User: The target is a hemerythrin domain-containing protein from Leeia, possibly just one domain of it. Where does this 71-residue minibinder sit on it?

Target sequence: MSTLAKMHTEDHFACERHLQALIIAADTKQTTDCLRSLDSFRDEFLAHLAMEENSIFNRIVEAMPNTESTIKKLRKAHDEMRVTLDNIAKKMVLQDFANLAELSRDLQRSLQDHANDEEKLFIAVGEVIASHSH

Starting binder: MSEKAEEISRFIDFTSRNAEILVKNGFNEEKLEKVRKYIDDLIENGNLSEEDRQIVEKKAEKLIEKIEKLR

Predicted starting complex, target first:
């Protein structure tokens, strides 16, 4: 497995841990734990998306132009998840724990599906980039 | 600050950091009033010292001002 794919998997594991903690806190109506978990998730998740969008995705398209449509779909998924995260923040402020938990589970599912799509792409790209290093 | 005062402050800080997103996404007067009442209830029921009460009330006032300016 490529170094890129391994780093991607570790980053998504960290995000998943914070999101799971948020879901548990929301299900148990633990306001302080929700606030902490959401802040931790947002910090890790948005930094990860920015690194992908500002560096990794551009390098992939440059190395393999035929990935452009796949990368566009991945960027769209990022935008949709950011919208869900904004709605999660709104539910947190309104103390709407039921909808907070529901949206967080939706985001968890989207993140898992998205991570799987990215992993497949990063493995394939890692092989191509390694063959071009000569 | 006491544990309860820190909890109230954390909620106010979180709301303040998200104020622009909230207003952009239709955070109307009704929702603002709900947040105001929630904070007021937390302060009233928190058994806060005079010092802690003044700190969190000042933070709450700044939050409301920030949201009103954004609206």
């Amino acid at each position: 497995m490529s170094t890129l794919a391994k780093m991607h998997t570790e980053d998504h594991f960290a995000c998943e841990r914070h999101l799971q903690a948020l879901i548990i806190a929301a299900d148990t109506k633990q306001t302080t734990d929700c606030l902490r978990s959401l802040d931790s998730f947002r910090d890790e998740f948005l930094a990860h998306l920015a690194m992908e969008e500002n560096s990794i995705f551009n390098r992939i398209v440059e190395a393999m132009p035929n990935t452009e449509s796949t990368i566009k779909k991945l960027r769209k998924a990022h935008d949709e998840m950011r919208v869900t995260l904004d709605n999660i923040a709104k539910k947190m402020v309104l103390q709407d724990f039921a909808n907070l938990a529901e949206l967080s589970r939706d985001l968890q599912r989207s993140l898992q599906d998205h991570a799987n799509d990215e992993e497949k792409l990063f493995i394939a790209v890692g092989e191509v980039i390694a063959s071009h290093s000569h | 600050m006491s544990e309860k005062a820190e909890e109230i402050s954390r909620f106010i800080d979180f709301t303040s950091r998200n104020a622009e997103i909230l207003v952009k996404n239709g955070f109307n007067e009704e929702k603002l009033e709900k947040v105001r009442k929630y904070i007021d209830d937390l302060i009233e029921n928190g058994n806060l010292s005079e010092e802690d009460r003044q700190i969190v009330e000042k933070k709450a006032e700044k939050l409301i001002e920030k949201i009103e300016k954004l609206r």

Model: The site is mostly helical, spanning target residues T31 to R42 and D86 to Q95. Nonpolar L35, L38, M92, V93 and L94 lie alongside charged D39, R42 and K90. The binder meets it with helix 1, a loop and helix 2. All structures and effects here are predicted, and none is measured.

User: What does T15->A + K31->Q + Y38->N do to the binder?

Model: It brings a predicted gain and becomes the working design. In helix 1, A15 keeps threonine's contact with target V93. In helix 2, Q31 still touches target L94 but removes a positive charge beside target K90, while N38 only grazes target Q95, where tyrosine rested. Less repulsion may help, though no mutation is tested alone.

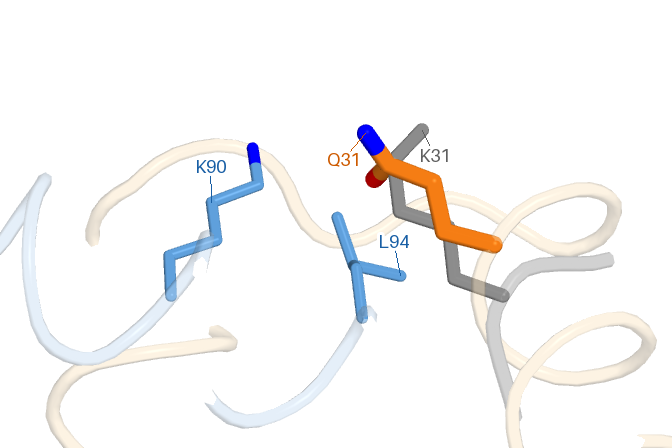
K31->Q near target K90 and L94, with the old side chain gray, the new one orange and target residues blue. These views use one predicted model apiece and draw its polar contacts as dashes; the text goes by what most predictions agree on, which may be fewer bonds.

User: And L22->E + N25->M, in helix 1?

Model: The predicted loss is large. E22 still lies against target K90 and V93, but puts a charge beside nonpolar valine, which may be costly. M25 touches target D86 and gives up a backbone hydrogen bond with K90. The pair is dropped.

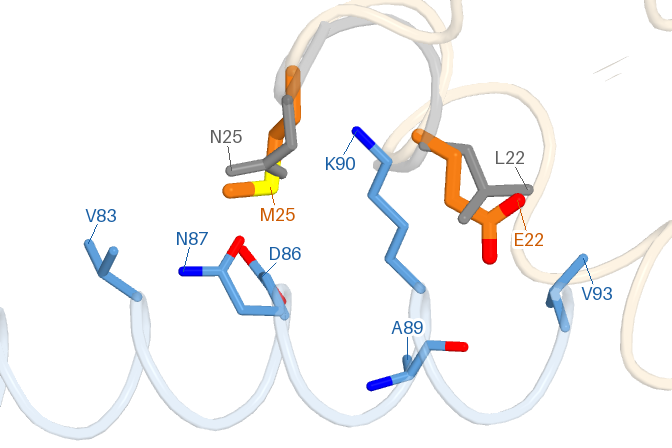
L22->E + N25->M among target D86, K90 and V93.

User: What about A15->V by itself?

Model: The calculation disfavors it, so alanine stays. Both residues touch target V93, but binder N25 loses its hydrogen bond to target K90. The branched side chain may be too bulky here, nudging the helix.

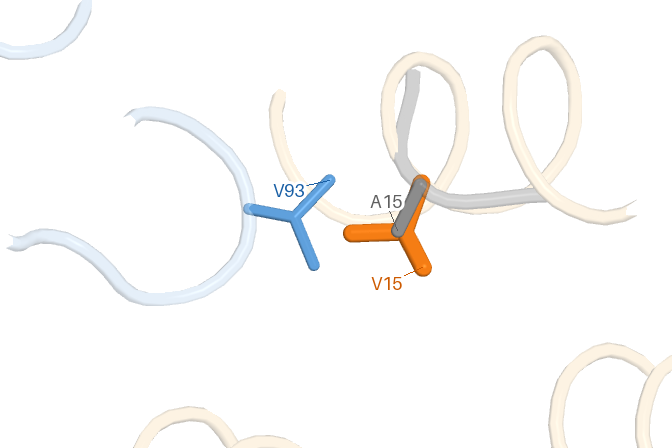
A15->V beside target V93.

User: How does R17->S + K34->Q fare?

Model: The prediction hardly moves, and neither is kept. In helix 1, serine gives up arginine's salt bridge with target D39, while position 34 in helix 2 skims target L94 either way. That salt bridge appears dispensable in this setting.

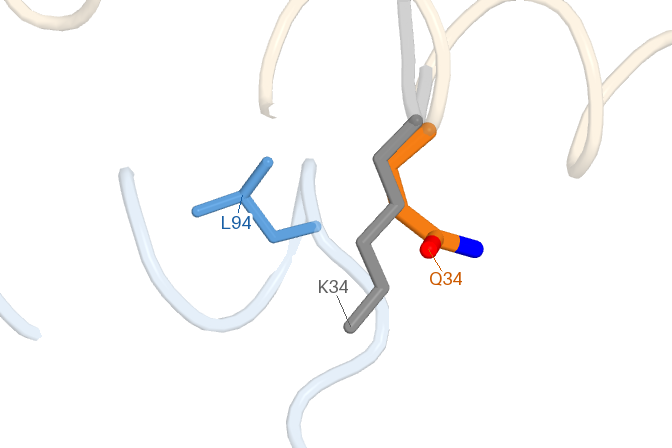
K34->Q near target L94.

User: What comes of R10->N + F27->D?

Model: The predicted effect is neutral, leaving the working design unchanged. Position 10 in helix 1 stays marginal near target L35. In the loop, aspartate loses phenylalanine's contacts with target K90 and L94. Binder L22 and Q31 pick up contacts with L94 and K90 respectively, perhaps compensating.

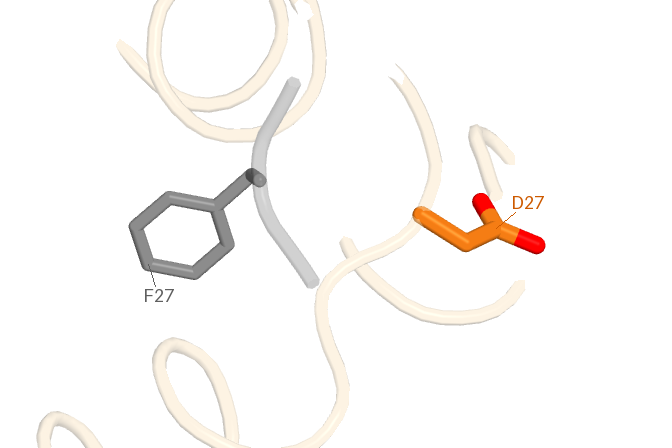
F27->D, with the old binder laid onto the new pose and no target residue close enough to draw.

User: And N25->S?

Model: There is no appreciable predicted change, and N25 stays. Serine only brushes target K90 and the backbone hydrogen bond disappears, suggesting that this bond contributes little.

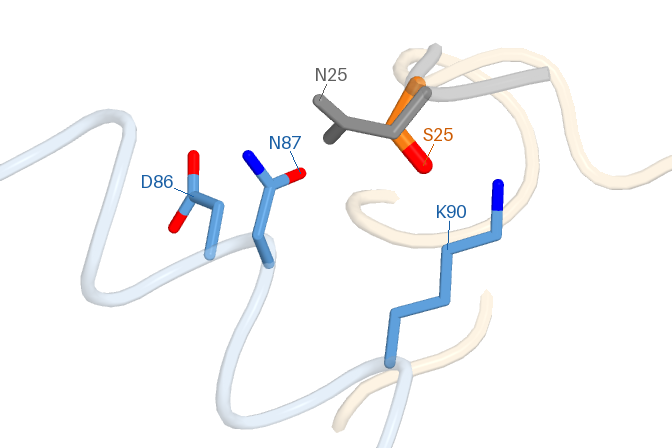
N25->S near target D86, N87 and K90.

User: What does F27->I + D40->E do?

Model: It is predicted to stabilize the complex, and both mutations join the working design. I27 barely reaches target K90, where phenylalanine lay against K90 and L94, and binder Q31 now hydrogen-bonds to K90. Position 40 in helix 2 has no lasting target contact, though glutamate generally suits helices better than aspartate. The contacts do not settle which mutation helps.

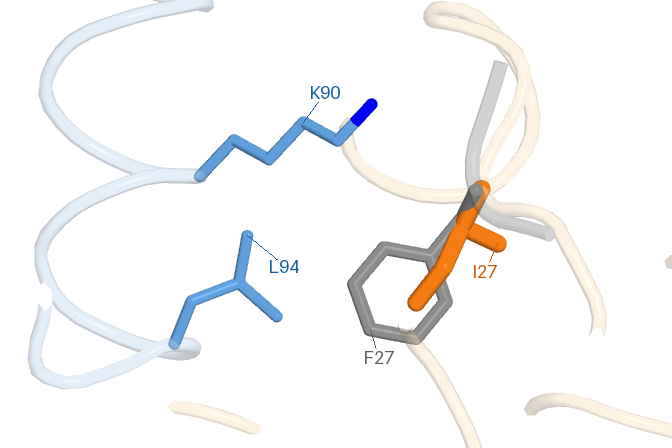
F27->I near target K90 and L94.

User: How about F14->K + N18->L + N38->T?

Model: The calculation strongly disfavors this step and yields no reliable placement of the binder, so it is discarded. In helix 1, F14 had nestled among target L35, L38, D39, M92 and V93, and N18 had hydrogen-bonded to target R42. N38 had come to bond with the backbone of target L94. A charge in that largely nonpolar patch is a plausible cause, but all three changed together.

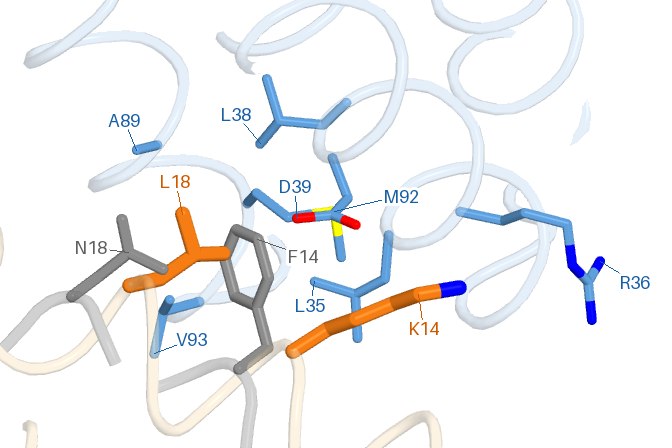
F14->K + N18->L with target L35, L38, D39, M92 and V93.

User: What happens with R17->F?

Model: A large predicted loss follows, and arginine stays. The salt bridge to target D39 gives way to a glancing contact with target R42. Since serine was tolerated, the missing bridge is an unlikely full explanation. A bulky nonpolar ring may suit this charged edge poorly.

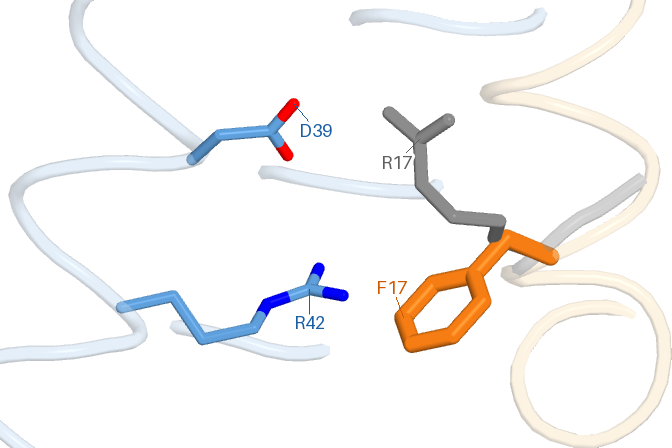
R17->F near target D39 and R42.

User: And E7->H + A15->Y, both in helix 1?

Model: The predicted effect is strongly negative, with no dependable pose, and the pair is set aside. E7 had only grazed target T32, whereas A15 sat against target V93. Crowding by tyrosine would fit the valine result, though histidine may contribute.

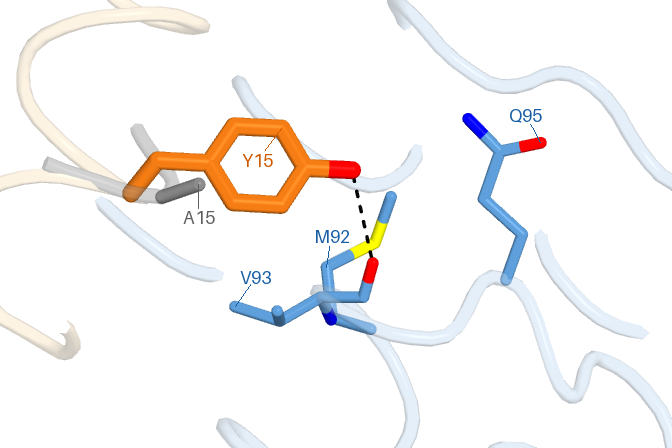
A15->Y near target M92, V93 and Q95.

User: What about G26->A in the loop?

Model: The calculation is essentially indifferent, so glycine remains. Either residue just skims target K90, and the added methyl group finds no new partner.

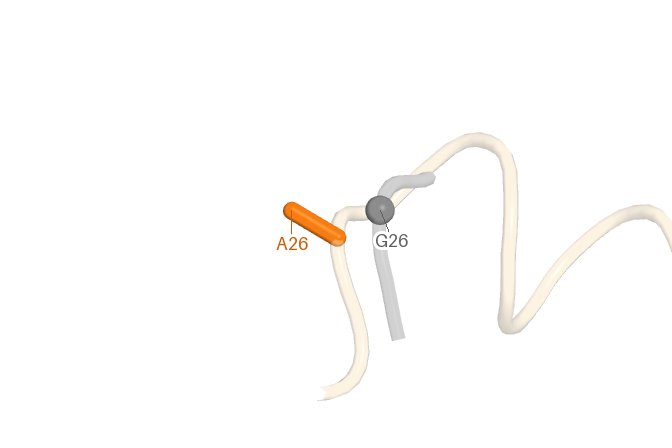
G26->A, with no target residue close enough to draw.

User: How does R17->Q + L22->K + N25->H turn out?

Model: It is predicted to destabilize the complex severely and is not adopted. No trustworthy pose emerges. The original residues supplied the salt bridge to target D39, packing against target K90 and V93, and a backbone bond with K90. Lysine at 22 could repel K90 and suit V93 poorly, but its effect is not isolated.

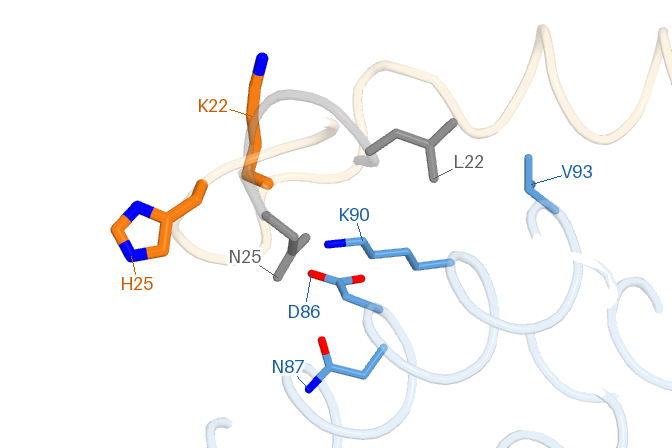
L22->K + N25->H laid onto the earlier design's pose, near target D86, K90 and V93.

User: And E7->R + R17->N + I27->M?

Model: This is heavily disfavored by the calculation, so the working design stands. R7 grazes target T32 as glutamate did, while N17 and M27 make no stable target contact. Target D39 loses both its salt bridge and its contact with binder F14. Given the tolerated changes at 17 and 27, the contacts do not readily explain so large a loss.

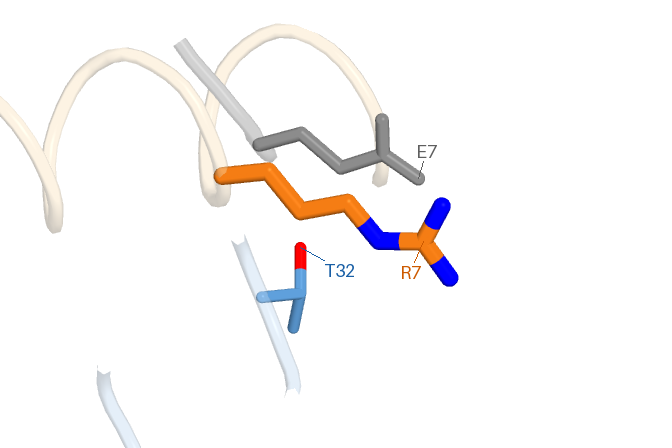
E7->R near target T32.

User: What does N38->M do?

Model: The predicted result is about level, and asparagine stays. Methionine trades the hydrogen bond to the backbone of target L94 for packing against L94 and Q95. Either kind of contact seems acceptable here.

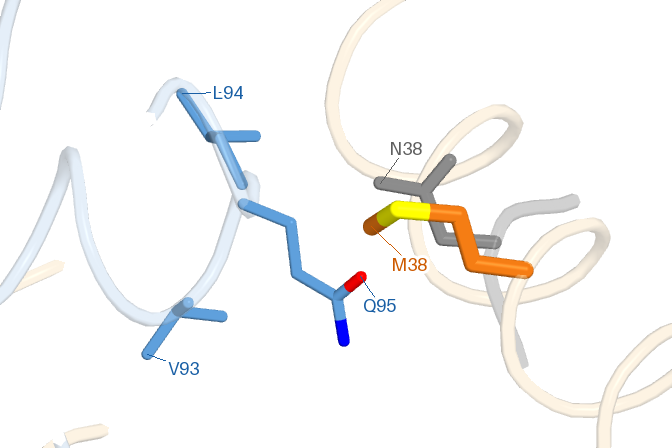
N38->M near target V93, L94 and Q95.

User: What about F11->V + L22->F + Q31->N?

Model: The step gives a large predicted loss and is dropped. In helix 1, F11 had touched target L35, M92, V93 and Q95, whereas the smaller valine makes only faint contacts. F22 keeps target V93 but loses K90, and the shorter N31 loses its hydrogen bond to K90 and its contact with target L94. The cost may be shared.

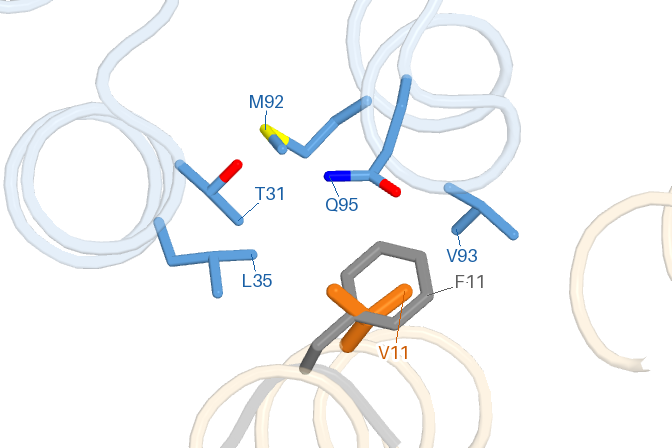
F11->V near target L35, M92, V93 and Q95.

User: And F14->L + N25->D?

Model: The predicted effect is sharply negative, and neither is retained. Leucine keeps target L38, M92 and V93 but no longer reaches L35 or D39, and binder N18 loses its bond to target R42. New salt bridges, from binder D25 to target K90 and binder R10 to target D39, do not rescue the design. Leucine may underfill the patch, although D25 could also matter.

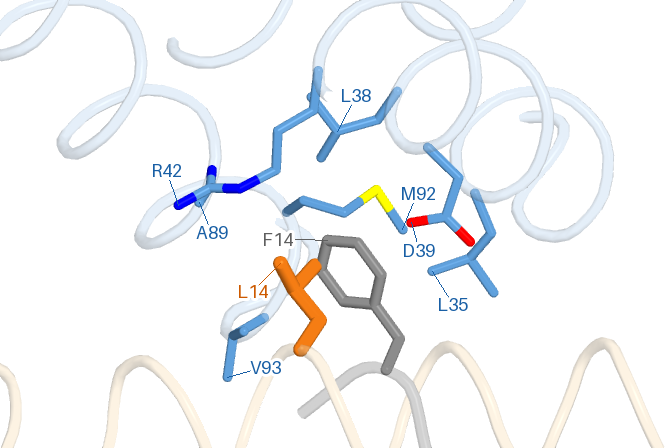
F14->L among target L35, L38, D39, M92 and V93.

User: What does R10->Y do?

Model: The calculation favors it, and it enters the working design. Arginine barely reached target T32 and L35. Tyrosine lies against target L35 and R36 and hydrogen-bonds to D39 and the backbone of L35. A ring with a hydroxyl group seems well matched to this partly nonpolar, partly charged surface.

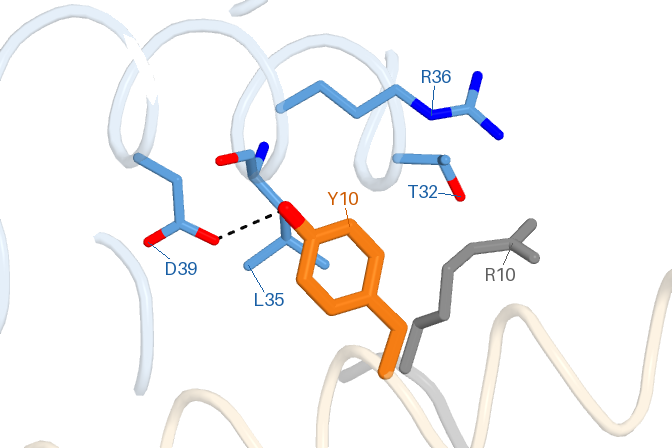
R10->Y near target T32, L35, R36 and D39.

User: And E7->K + K34->E + N38->R?

Model: The predicted effect is negligible, so these are not carried forward. Positions 7 and 34 still only brush target T32 and L94 respectively, despite their reversed charges. R38 hydrogen-bonds to target Q95 instead of the L94 backbone, apparently an even trade.

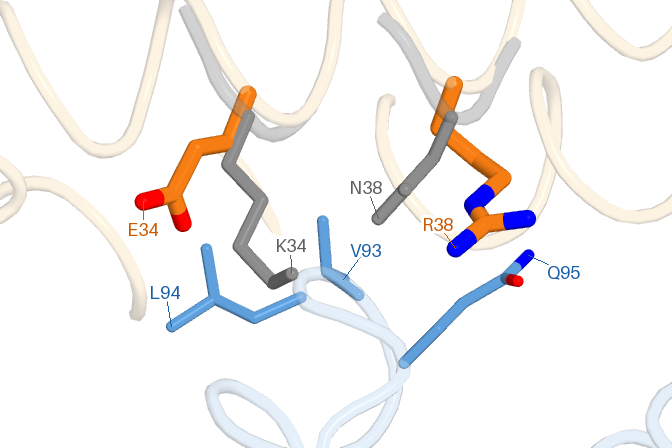
N38->R + K34->E near target V93, L94 and Q95.

User: Which design comes out best overall?

Model: The one carrying R10->Y + T15->A + F27->I + K31->Q + Y38->N + D40->E. It shows a large predicted gain over the start, and its interface is modelled with confidence.

Final binder: MSEKAEEISYFIDFASRNAEILVKNGINEEQLEKVRKNIEDLIENGNLSEEDRQIVEKKAEKLIEKIEKLR

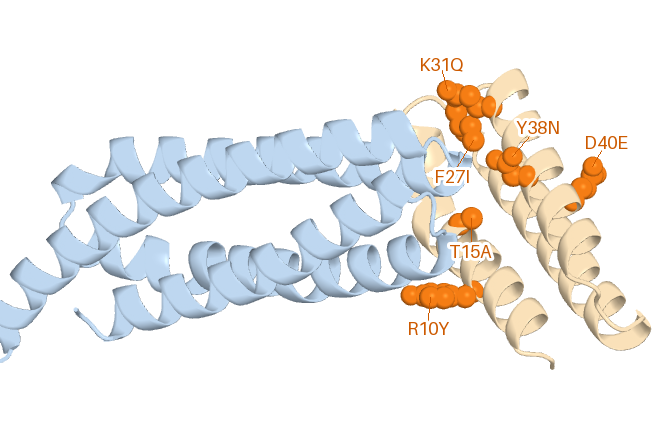
The final complex, with the target pale blue, the binder pale orange and side chains that differ from the start as orange spheres.

User: What does this target want from a binder?

Model: The predictions favor nonpolar coverage of target L35, L38, M92 and V93, supplied by aromatic F11 and F14, with L22 and a small A15 against V93. The case for F11, F14 and L22 rests on combined mutations, while the preference for alanine over valine at 15 and the benefit of Y10 are each isolated.

Around that core, the favored design has polar partners: binder Y10 and R17 for target D39, N18 for target R42, neutral Q31 for target K90, and N38 for the backbone of target L94. Binder I21 rests on target D86 and V35 on target V93, both untested. Position 38 accepts varied side chains, and serine is tolerated at 25.

The predictions argue against bulk at 15 and phenylalanine at 17 and, less directly, against charge at 14 or 22 and smaller side chains at 11 or 14.